The target is a DUF6908 domain-containing protein from Bacteroidales.

Target sequence: MKTLDRKAAEIFRALLALQTTKIDNSDGTYMPVYLELIGRIDNYNFFSLAHYGQQNGDAMRDPEMLFALHKETQQFIPYYYRNDYCGIEQNSVKWSEDGIALNPRLQAEHTTFANQWLRNIAAQQGIL

Starting minibinder sequence: GRRILRLSGEYDPSDSRSRLLVLRPWTENNPGPSAAPLNLSRVPTGEERTKEVFDDGSVLRLRAVREGDTIRYSVELESPVPTRLTARIIPL

Predicted complex (target, then binder):
């Protein structure tokens, strides 16, 4: 499984250090960032990172990504992508007691996207 | 056996900012995605109902009713595994 690169991981940790669910340092110029701890399993903490848009007043994930943080290595594994505007929902890792189901190509694509997305968030929100 | 979790709440949109209801079924084995979020500011007079089926076979049913200035919502999650259901109201 691929993990976030060093810069993207630093950005994610900086977002977590803000200790807030909604991050909007741009006074509405850029989309707010929503960050949520969604659960814990074994040595992982799980997080959601999302932008929400609106289409005719309906809330739209644009996108939502889910991440597993390994507590010992402090590496982030992107494993889920949802974009409601495109109707796309992708699971690159499924976690279970019986093991994990991995789509290696899709998981690498999620990691590539997340690395760039976090850099964009940092620039837009003045992080790092 | 199957588990059924229920939660409910009320929302009073006393300010002008949109509020988003985020419902998240979560299992210890498969922390799943959120359900489609609901913009509480746009619930029509009458009733709105949605149903969402997740990859693990969980079924989430949402009913939201606008009665004057109050929105009441109720959620039922039927899951084949032990699960939690959380609800958050966030400013959009």

All structures and outcomes described here are computed predictions, judged at the binding interface, and none is measured.

## Variant 1

The binder's leucine 20 changes to serine and proline 31 to arginine. Leu20 rests on target Tyr52 and Ala59, while Pro31 sits against target Ile41, Phe46 and Trp95. Together the replacements sharply decrease predicted affinity, and the starting design remains the incumbent. No reliable complex emerges, plausibly because both hydrophobic patches receive polar side chains.

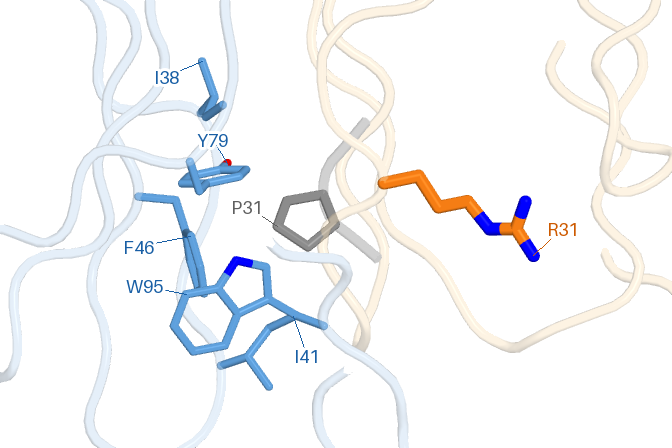
Proline 31 to arginine near target Ile41, Phe46 and Trp95, with the old side chain gray, the new one orange and target residues blue. The close-ups each come from a single predicted structure, whose polar contacts are dashed; the text counts only contacts that most of the models share.

## Variant 2

Arginine 24 changes to leucine, tryptophan 26 to glutamine and proline 37 to alanine. On the target, Arg24 forms salt bridges with Glu36 and Glu64, Trp26 covers Ile38 through Ile41, and Pro37 meets Tyr52, Ala59 and Arg61. The modelled complex appears far less stable than the incumbent's. Its geometry is uncertain, but charge pairing and nonpolar packing probably both suffer.

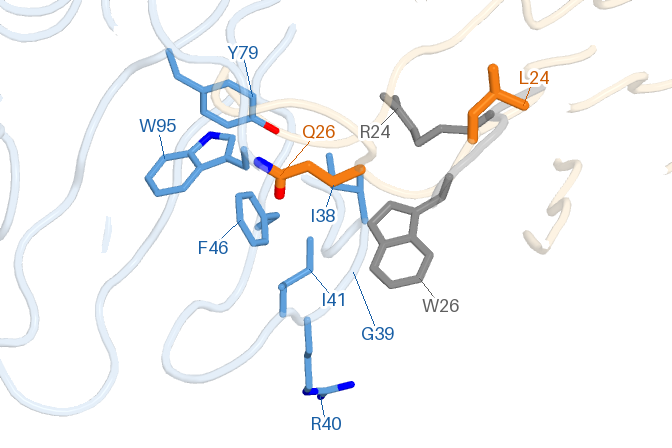
Tryptophan 26 to glutamine and arginine 24 to leucine, overlaid on the earlier pose beside target Ile38 through Ile41.

## Variant 3

Arginine 24 changes to glutamate, alanine 36 to glutamine and leucine 92 to tyrosine. Arg24 pairs with the target's glutamates, Ala36 grazes its Arg61, and Leu92 lies against its Gln54. The prediction classes this variant as strongly affinity-reducing. The binder cannot be placed with confidence; repulsion between Glu24 and the acidic patch is a likely contributor.

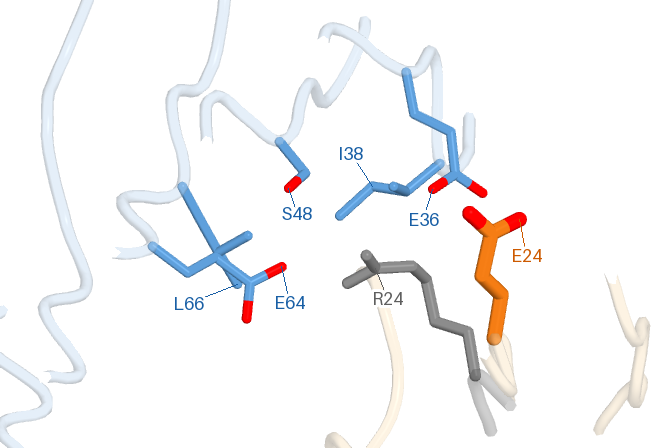
Arginine 24 to glutamate, overlaid on the earlier pose near target Glu36 and Glu64.

## Variant 4

Leucine 20 changes to isoleucine, alanine 35 to proline and aspartate 55 to glycine. On the target, Leu20 contacts Tyr52 and Ala59, Ala35 brushes Arg61, and Asp55 pairs with Lys94. There is reason to expect much weaker binding. No dependable pose results. Isoleucine branches closer to the backbone, while proline and glycine alter loop flexibility, so any of the three could disturb the fit.

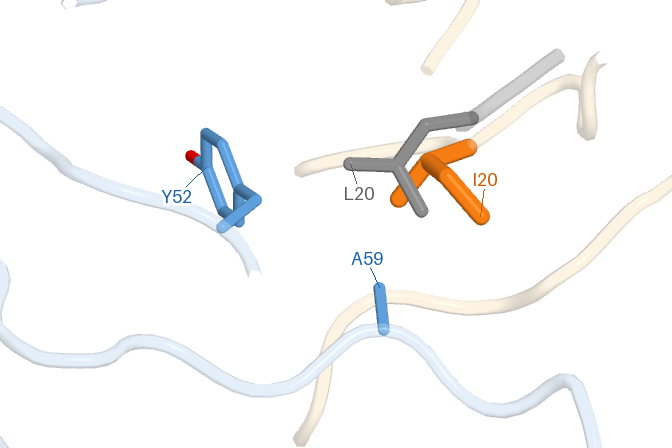
Leucine 20 to isoleucine beside target Tyr52 and Ala59.

## Variant 5

Asparagine 29 changes to tyrosine and proline 37 to leucine. Asn29 touches target Glu97, and Pro37 lies on target Tyr52, Ala59 and Arg61. According to the prediction, this variant binds better than the incumbent, and both replacements carry forward.

Tyr29 reaches target Ser96 as well as Glu97, and Leu37 keeps the proline's partners. Larger side chains may pack more fully, and leucine generally suits a strand better than proline. This apparently outweighs the loss of backbone hydrogen bonds from Pro31 and Ser34 to target Tyr79 and Arg61.

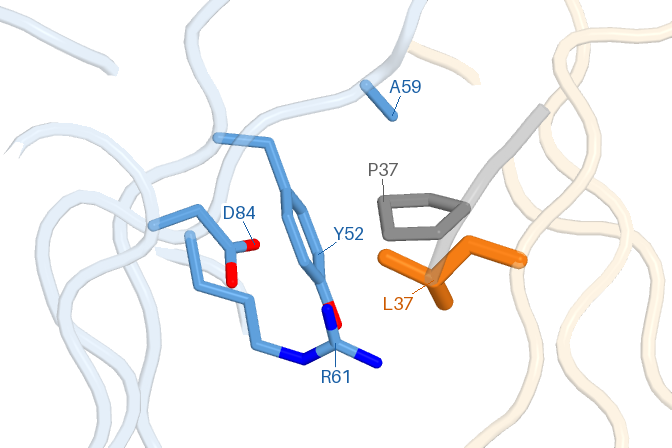
Proline 37 to leucine beside target Tyr52, Ala59 and Arg61.

## Variant 6

Arginine 24 changes to lysine, asparagine 30 to glycine and arginine 42 to glutamate. On the target, Arg24 bridges the glutamates and leans on Ile38, Asn30 skims Ile41 and Trp95, and Arg42 meets Gly57. This binder is predicted to underperform the incumbent.

Lys24 keeps both salt bridges and hydrogen-bonds to target Ser48 but leaves Ile38, while Tyr29 moves to target Asn91 and Lys94. Charge alone may not substitute for arginine's shape, although Glu42, now an acid near target Asp58, could equally be responsible.

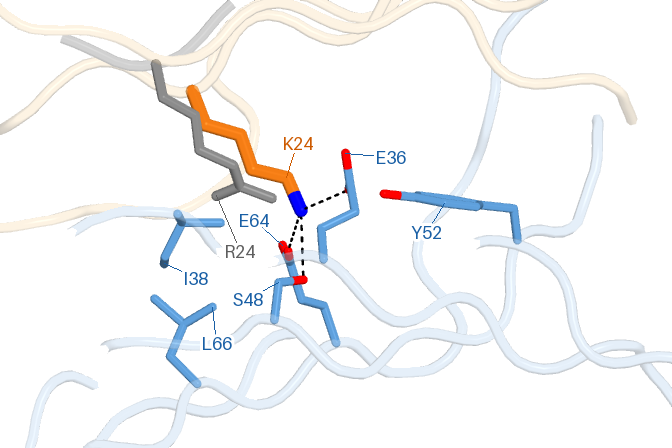
Arginine 24 to lysine among target Glu36, Ile38, Ser48 and Glu64.

## Variant 7

Serine 18 changes to proline, tryptophan 26 to asparagine and glutamate 28 to glutamine. Ser18 has no lasting target contact, Trp26 at this stage rests only on target Gly39, and Glu28 grazes target Ile41. The replacements increase predicted affinity, and the variant becomes the incumbent.

The contacts do not explain the gain. Pro18 has no steady partner, Asn26 and Gln28 only brush the target, and Ile90 loses target Tyr52.

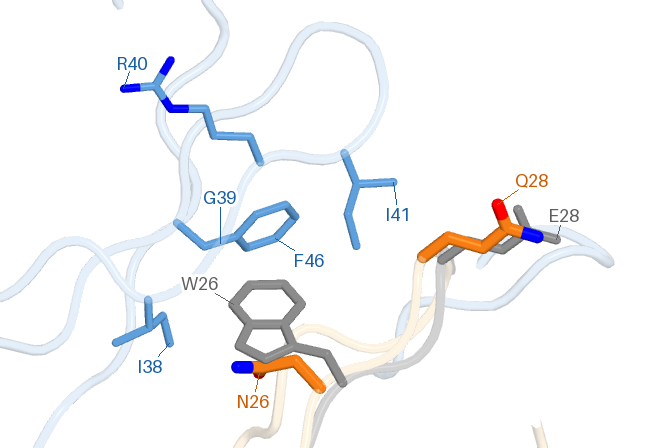
Tryptophan 26 to asparagine and glutamate 28 to glutamine along target Ile38 through Ile41.

## Variant 8

Tyrosine 29 changes to asparagine, proline 31 to glutamine and alanine 36 to serine. On the target, Tyr29 contacts Ser96 and Glu97, Pro31 contacts Ile41 and Phe46, and Ala36 skims Arg61. The computed complex appears far less stable than the incumbent's and has no well-defined arrangement. Since the starting design accommodates Asn29, suspicion falls mainly on losing proline's rigid, nonpolar ring.

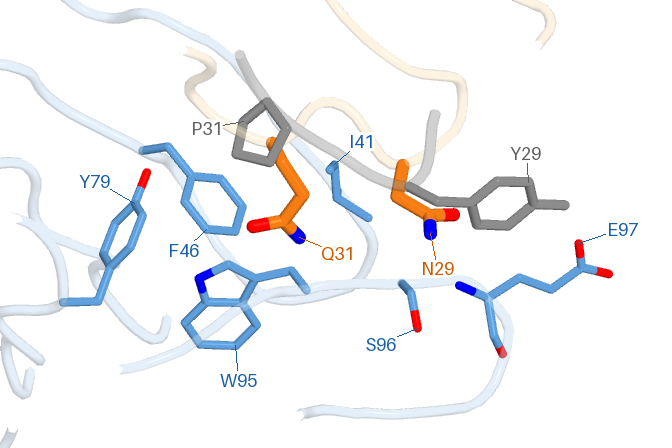
Proline 31 to glutamine and tyrosine 29 to asparagine, overlaid on the earlier pose near target Ile41, Phe46, Ser96 and Glu97.

## Variant 9

Leucine 20 changes to isoleucine, asparagine 39 to serine and arginine 42 to tyrosine. Leu20 sits on target Tyr52 and Ala59. Asn39 hydrogen-bonds to target Gln54 and the backbone of Gly57, a residue Arg42 also touches. The combination is predicted to be strongly affinity-reducing.

The binder shifts, and none of the new residues holds a steady contact. Serine may be too short for asparagine's hydrogen bonds, and isoleucine again accompanies a large loss, though never alone.

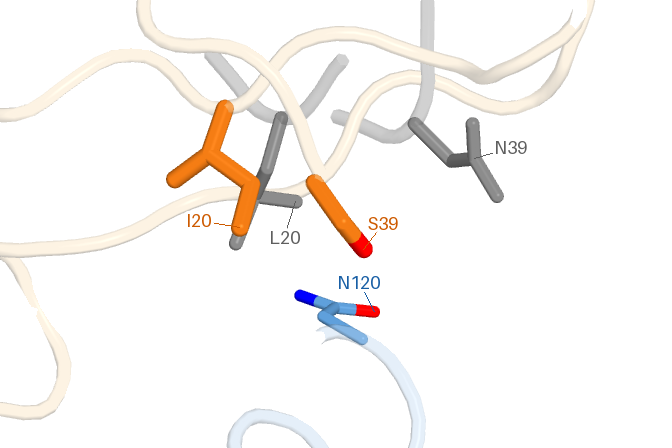
Leucine 20 to isoleucine and asparagine 39 to serine, with the old binder overlaid on the new pose and target Asn120 drawn.

## Variant 10

Leucine 5 changes to glutamate and tyrosine 29 to leucine. Leu5 has no regular target partner, whereas Tyr29 lies against target Ser96 and Glu97. Binding is expected to be much weaker than the incumbent's. No trustworthy pose is found. Leucine may suit this polar loop poorly, or a charge at position 5 may unsettle the binder's own sheet.

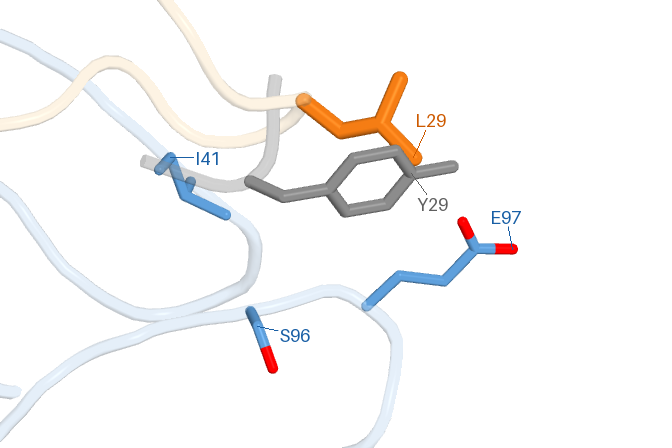
Tyrosine 29 to leucine, overlaid on the earlier pose near target Ser96 and Glu97.

## Variant 11

Asparagine 26 changes to tryptophan, threonine 27 to serine and proline 44 to glycine. Asn26 and Thr27 lightly touch target Ile38 and Ile41 respectively, and Pro44 makes no steady contact. According to the prediction, this variant binds better than the incumbent and takes its place.

Trp26 now spans target Ile38 through Ile41 and reaches Phe46, while Ser27 and Gly44 add no contacts. The broad indole ring is the likeliest source of the gain. It covers more here than the tryptophan removed in variant 7, suggesting that its value depends on the surrounding residues.

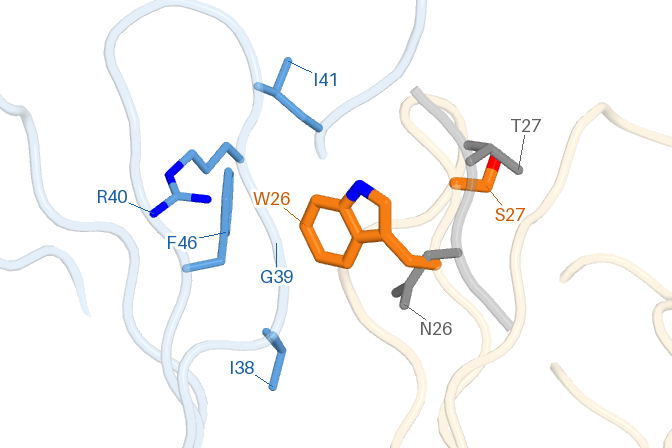
Asparagine 26 to tryptophan and threonine 27 to serine beside target Ile38 through Ile41 and Phe46.

## Variant 12

Arginine 17 changes to glutamate, arginine 84 to valine and leucine 92 to glycine. Arg17 has no stable partner, and Arg84 skims target Ile38 and Gly39. Leu92 rests on target Gln54, its backbone hydrogen-bonded to Lys22. This binder is predicted to fall far short of the incumbent.

Gly92 makes backbone hydrogen bonds to target Lys22 and Tyr34 but leaves Gln54. Trp26 also loses target Arg40, and Asn39 its bond to target Gly57. Reduced packing may contribute, as may the loss of positive charge.

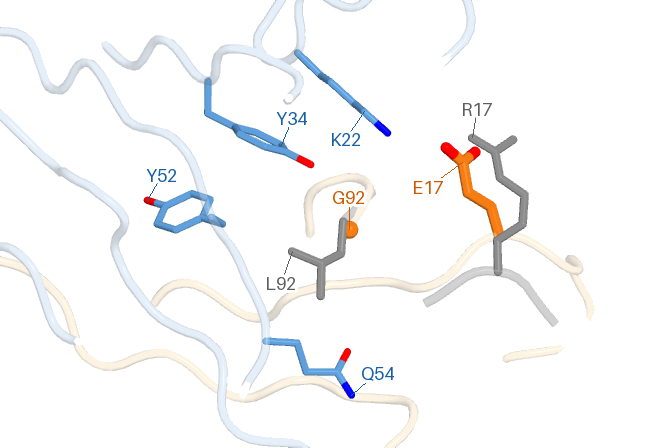
Leucine 92 to glycine and arginine 17 to glutamate, with target Lys22, Tyr34 and Gln54.

## Variant 13

Glutamate 52 changes to isoleucine and isoleucine 90 to asparagine. The binder's Glu52 forms a salt bridge with target Arg82, and Ile90 nestles against target Thr21 and Tyr34. The modelled complex appears far less stable than the incumbent's. Its structure is unresolved, plausibly because an ion pair and a hydrophobic contact are given up together.

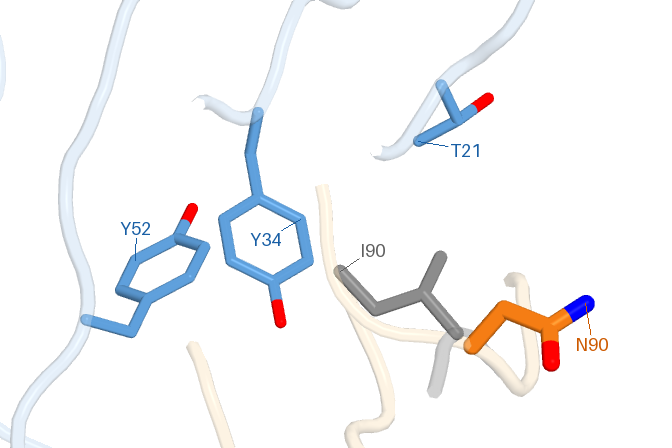
Isoleucine 90 to asparagine, overlaid on the earlier pose near target Thr21, Tyr34 and Tyr52.

## Variant 14

Glutamate 10 changes to valine, tryptophan 26 to tyrosine and proline 31 to histidine. Glu10 has no steady contact. On the target, Trp26 covers Ile38 through Ile41 and Phe46, and Pro31 meets Ile41, Phe46 and Trp95. The prediction classes the variant as affinity-reducing.

His31 preserves the proline's contacts. Tyr26 gains a hydrogen bond to the backbone of target Arg40 but loses Ile38 and Phe46, suggesting that the bond does not repay the smaller ring's reduced coverage.

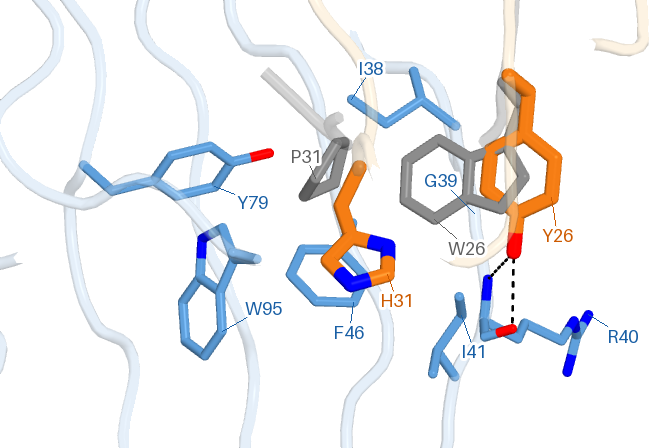
Proline 31 to histidine and tryptophan 26 to tyrosine near target Ile38 through Ile41, Phe46 and Trp95.

## Variant 15

Tryptophan 26 changes to tyrosine, arginine 84 to phenylalanine and isoleucine 90 to valine. Trp26 covers the target patch around Gly39, which Arg84 grazes, and Ile90 contacts target Thr21 and Tyr34. There is reason to expect weaker binding than the incumbent's.

Tyr26 retains only target Gly39, Val90 only target Tyr34, and Phe84 has no lasting partner. The smaller side chains at 26 and 90 probably leave their sites underfilled.

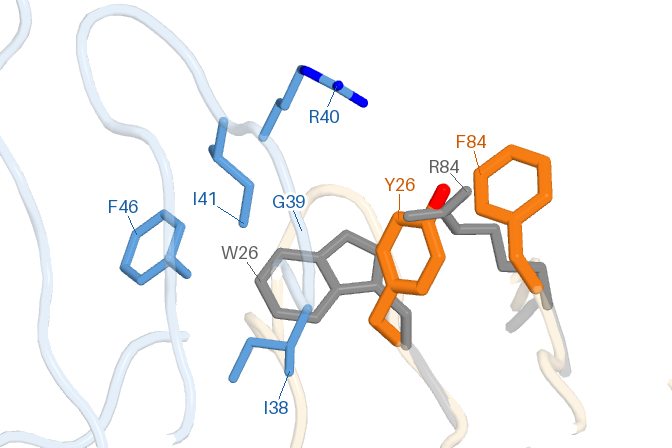
Tryptophan 26 to tyrosine and arginine 84 to phenylalanine, with target Ile38 through Ile41 and Phe46.

## Variant 16

Alanine 36 changes to aspartate, aspartate 55 to glutamate and isoleucine 90 to serine. On the target, Ala36 brushes Arg61, Asp55 brushes Asn91 and Lys94, and Ile90 rests on Thr21 and Tyr34. According to the prediction, the variant binds far worse than the incumbent. No reliable pose is available to explain this, but a small polar residue at 90 would probably forfeit the hydrophobic packing.

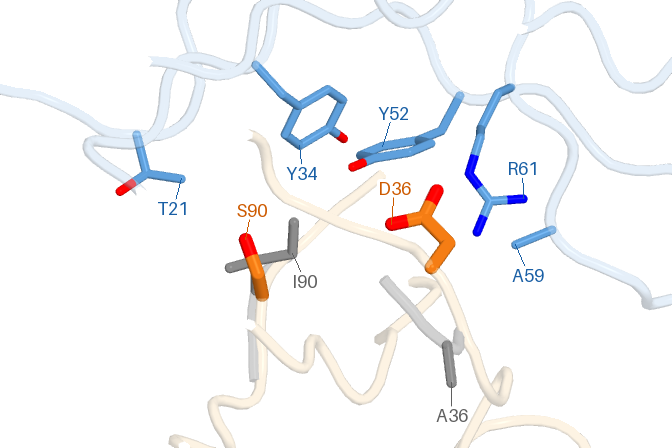
Isoleucine 90 to serine and alanine 36 to aspartate, overlaid on the earlier pose near target Thr21, Tyr34 and Arg61.

## What the predictions favor

Variant 11 is the best design overall, with a confidently modelled interface and far better predicted binding than the start. It carries serine 18 to proline, threonine 27 to serine, glutamate 28 to glutamine, asparagine 29 to tyrosine, proline 37 to leucine and proline 44 to glycine.

Final sequence: GRRILRLSGEYDPSDSRPRLLVLRPWSQYNPGPSAALLNLSRVGTGEERTKEVFDDGSVLRLRAVREGDTIRYSVELESPVPTRLTARIIPL

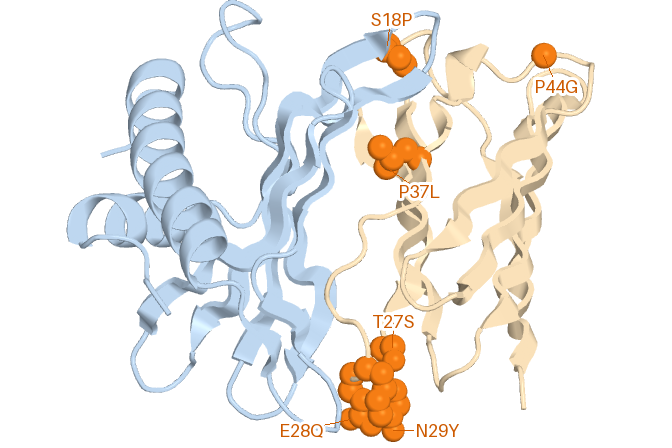
The final complex, with the target pale blue, the binder pale orange and side chains that differ from the start as orange spheres.

Because replacements always come in groups, individual preferences are inferences. The predictions favor well-fitted nonpolar side chains: leucines at 20 and 37 over target Tyr52 and Ala59, isoleucine at 90 against target Thr21 and Tyr34, and leucine at 92 on target Gln54. The target surface formed by Ile38, Ile41, Phe46 and Trp95 suits a fully seated Trp26 together with Pro31, while Tyr29 reaches target Glu97 nearby.

Among polar contacts, the favored design sets Arg24 against target Glu36 and Glu64, Arg88 against target Glu36, Arg42 against target Asp58 and Glu52 against target Arg82. Ser34 hydrogen-bonds to target Arg61 and Glu64, and Asn39 to target Gln54 and Gly57. The predictions argue against acids at 24 or 42, serine or isoleucine at 20, long flexible polar residues at 31, tyrosine at 26, and smaller or polar residues at 90.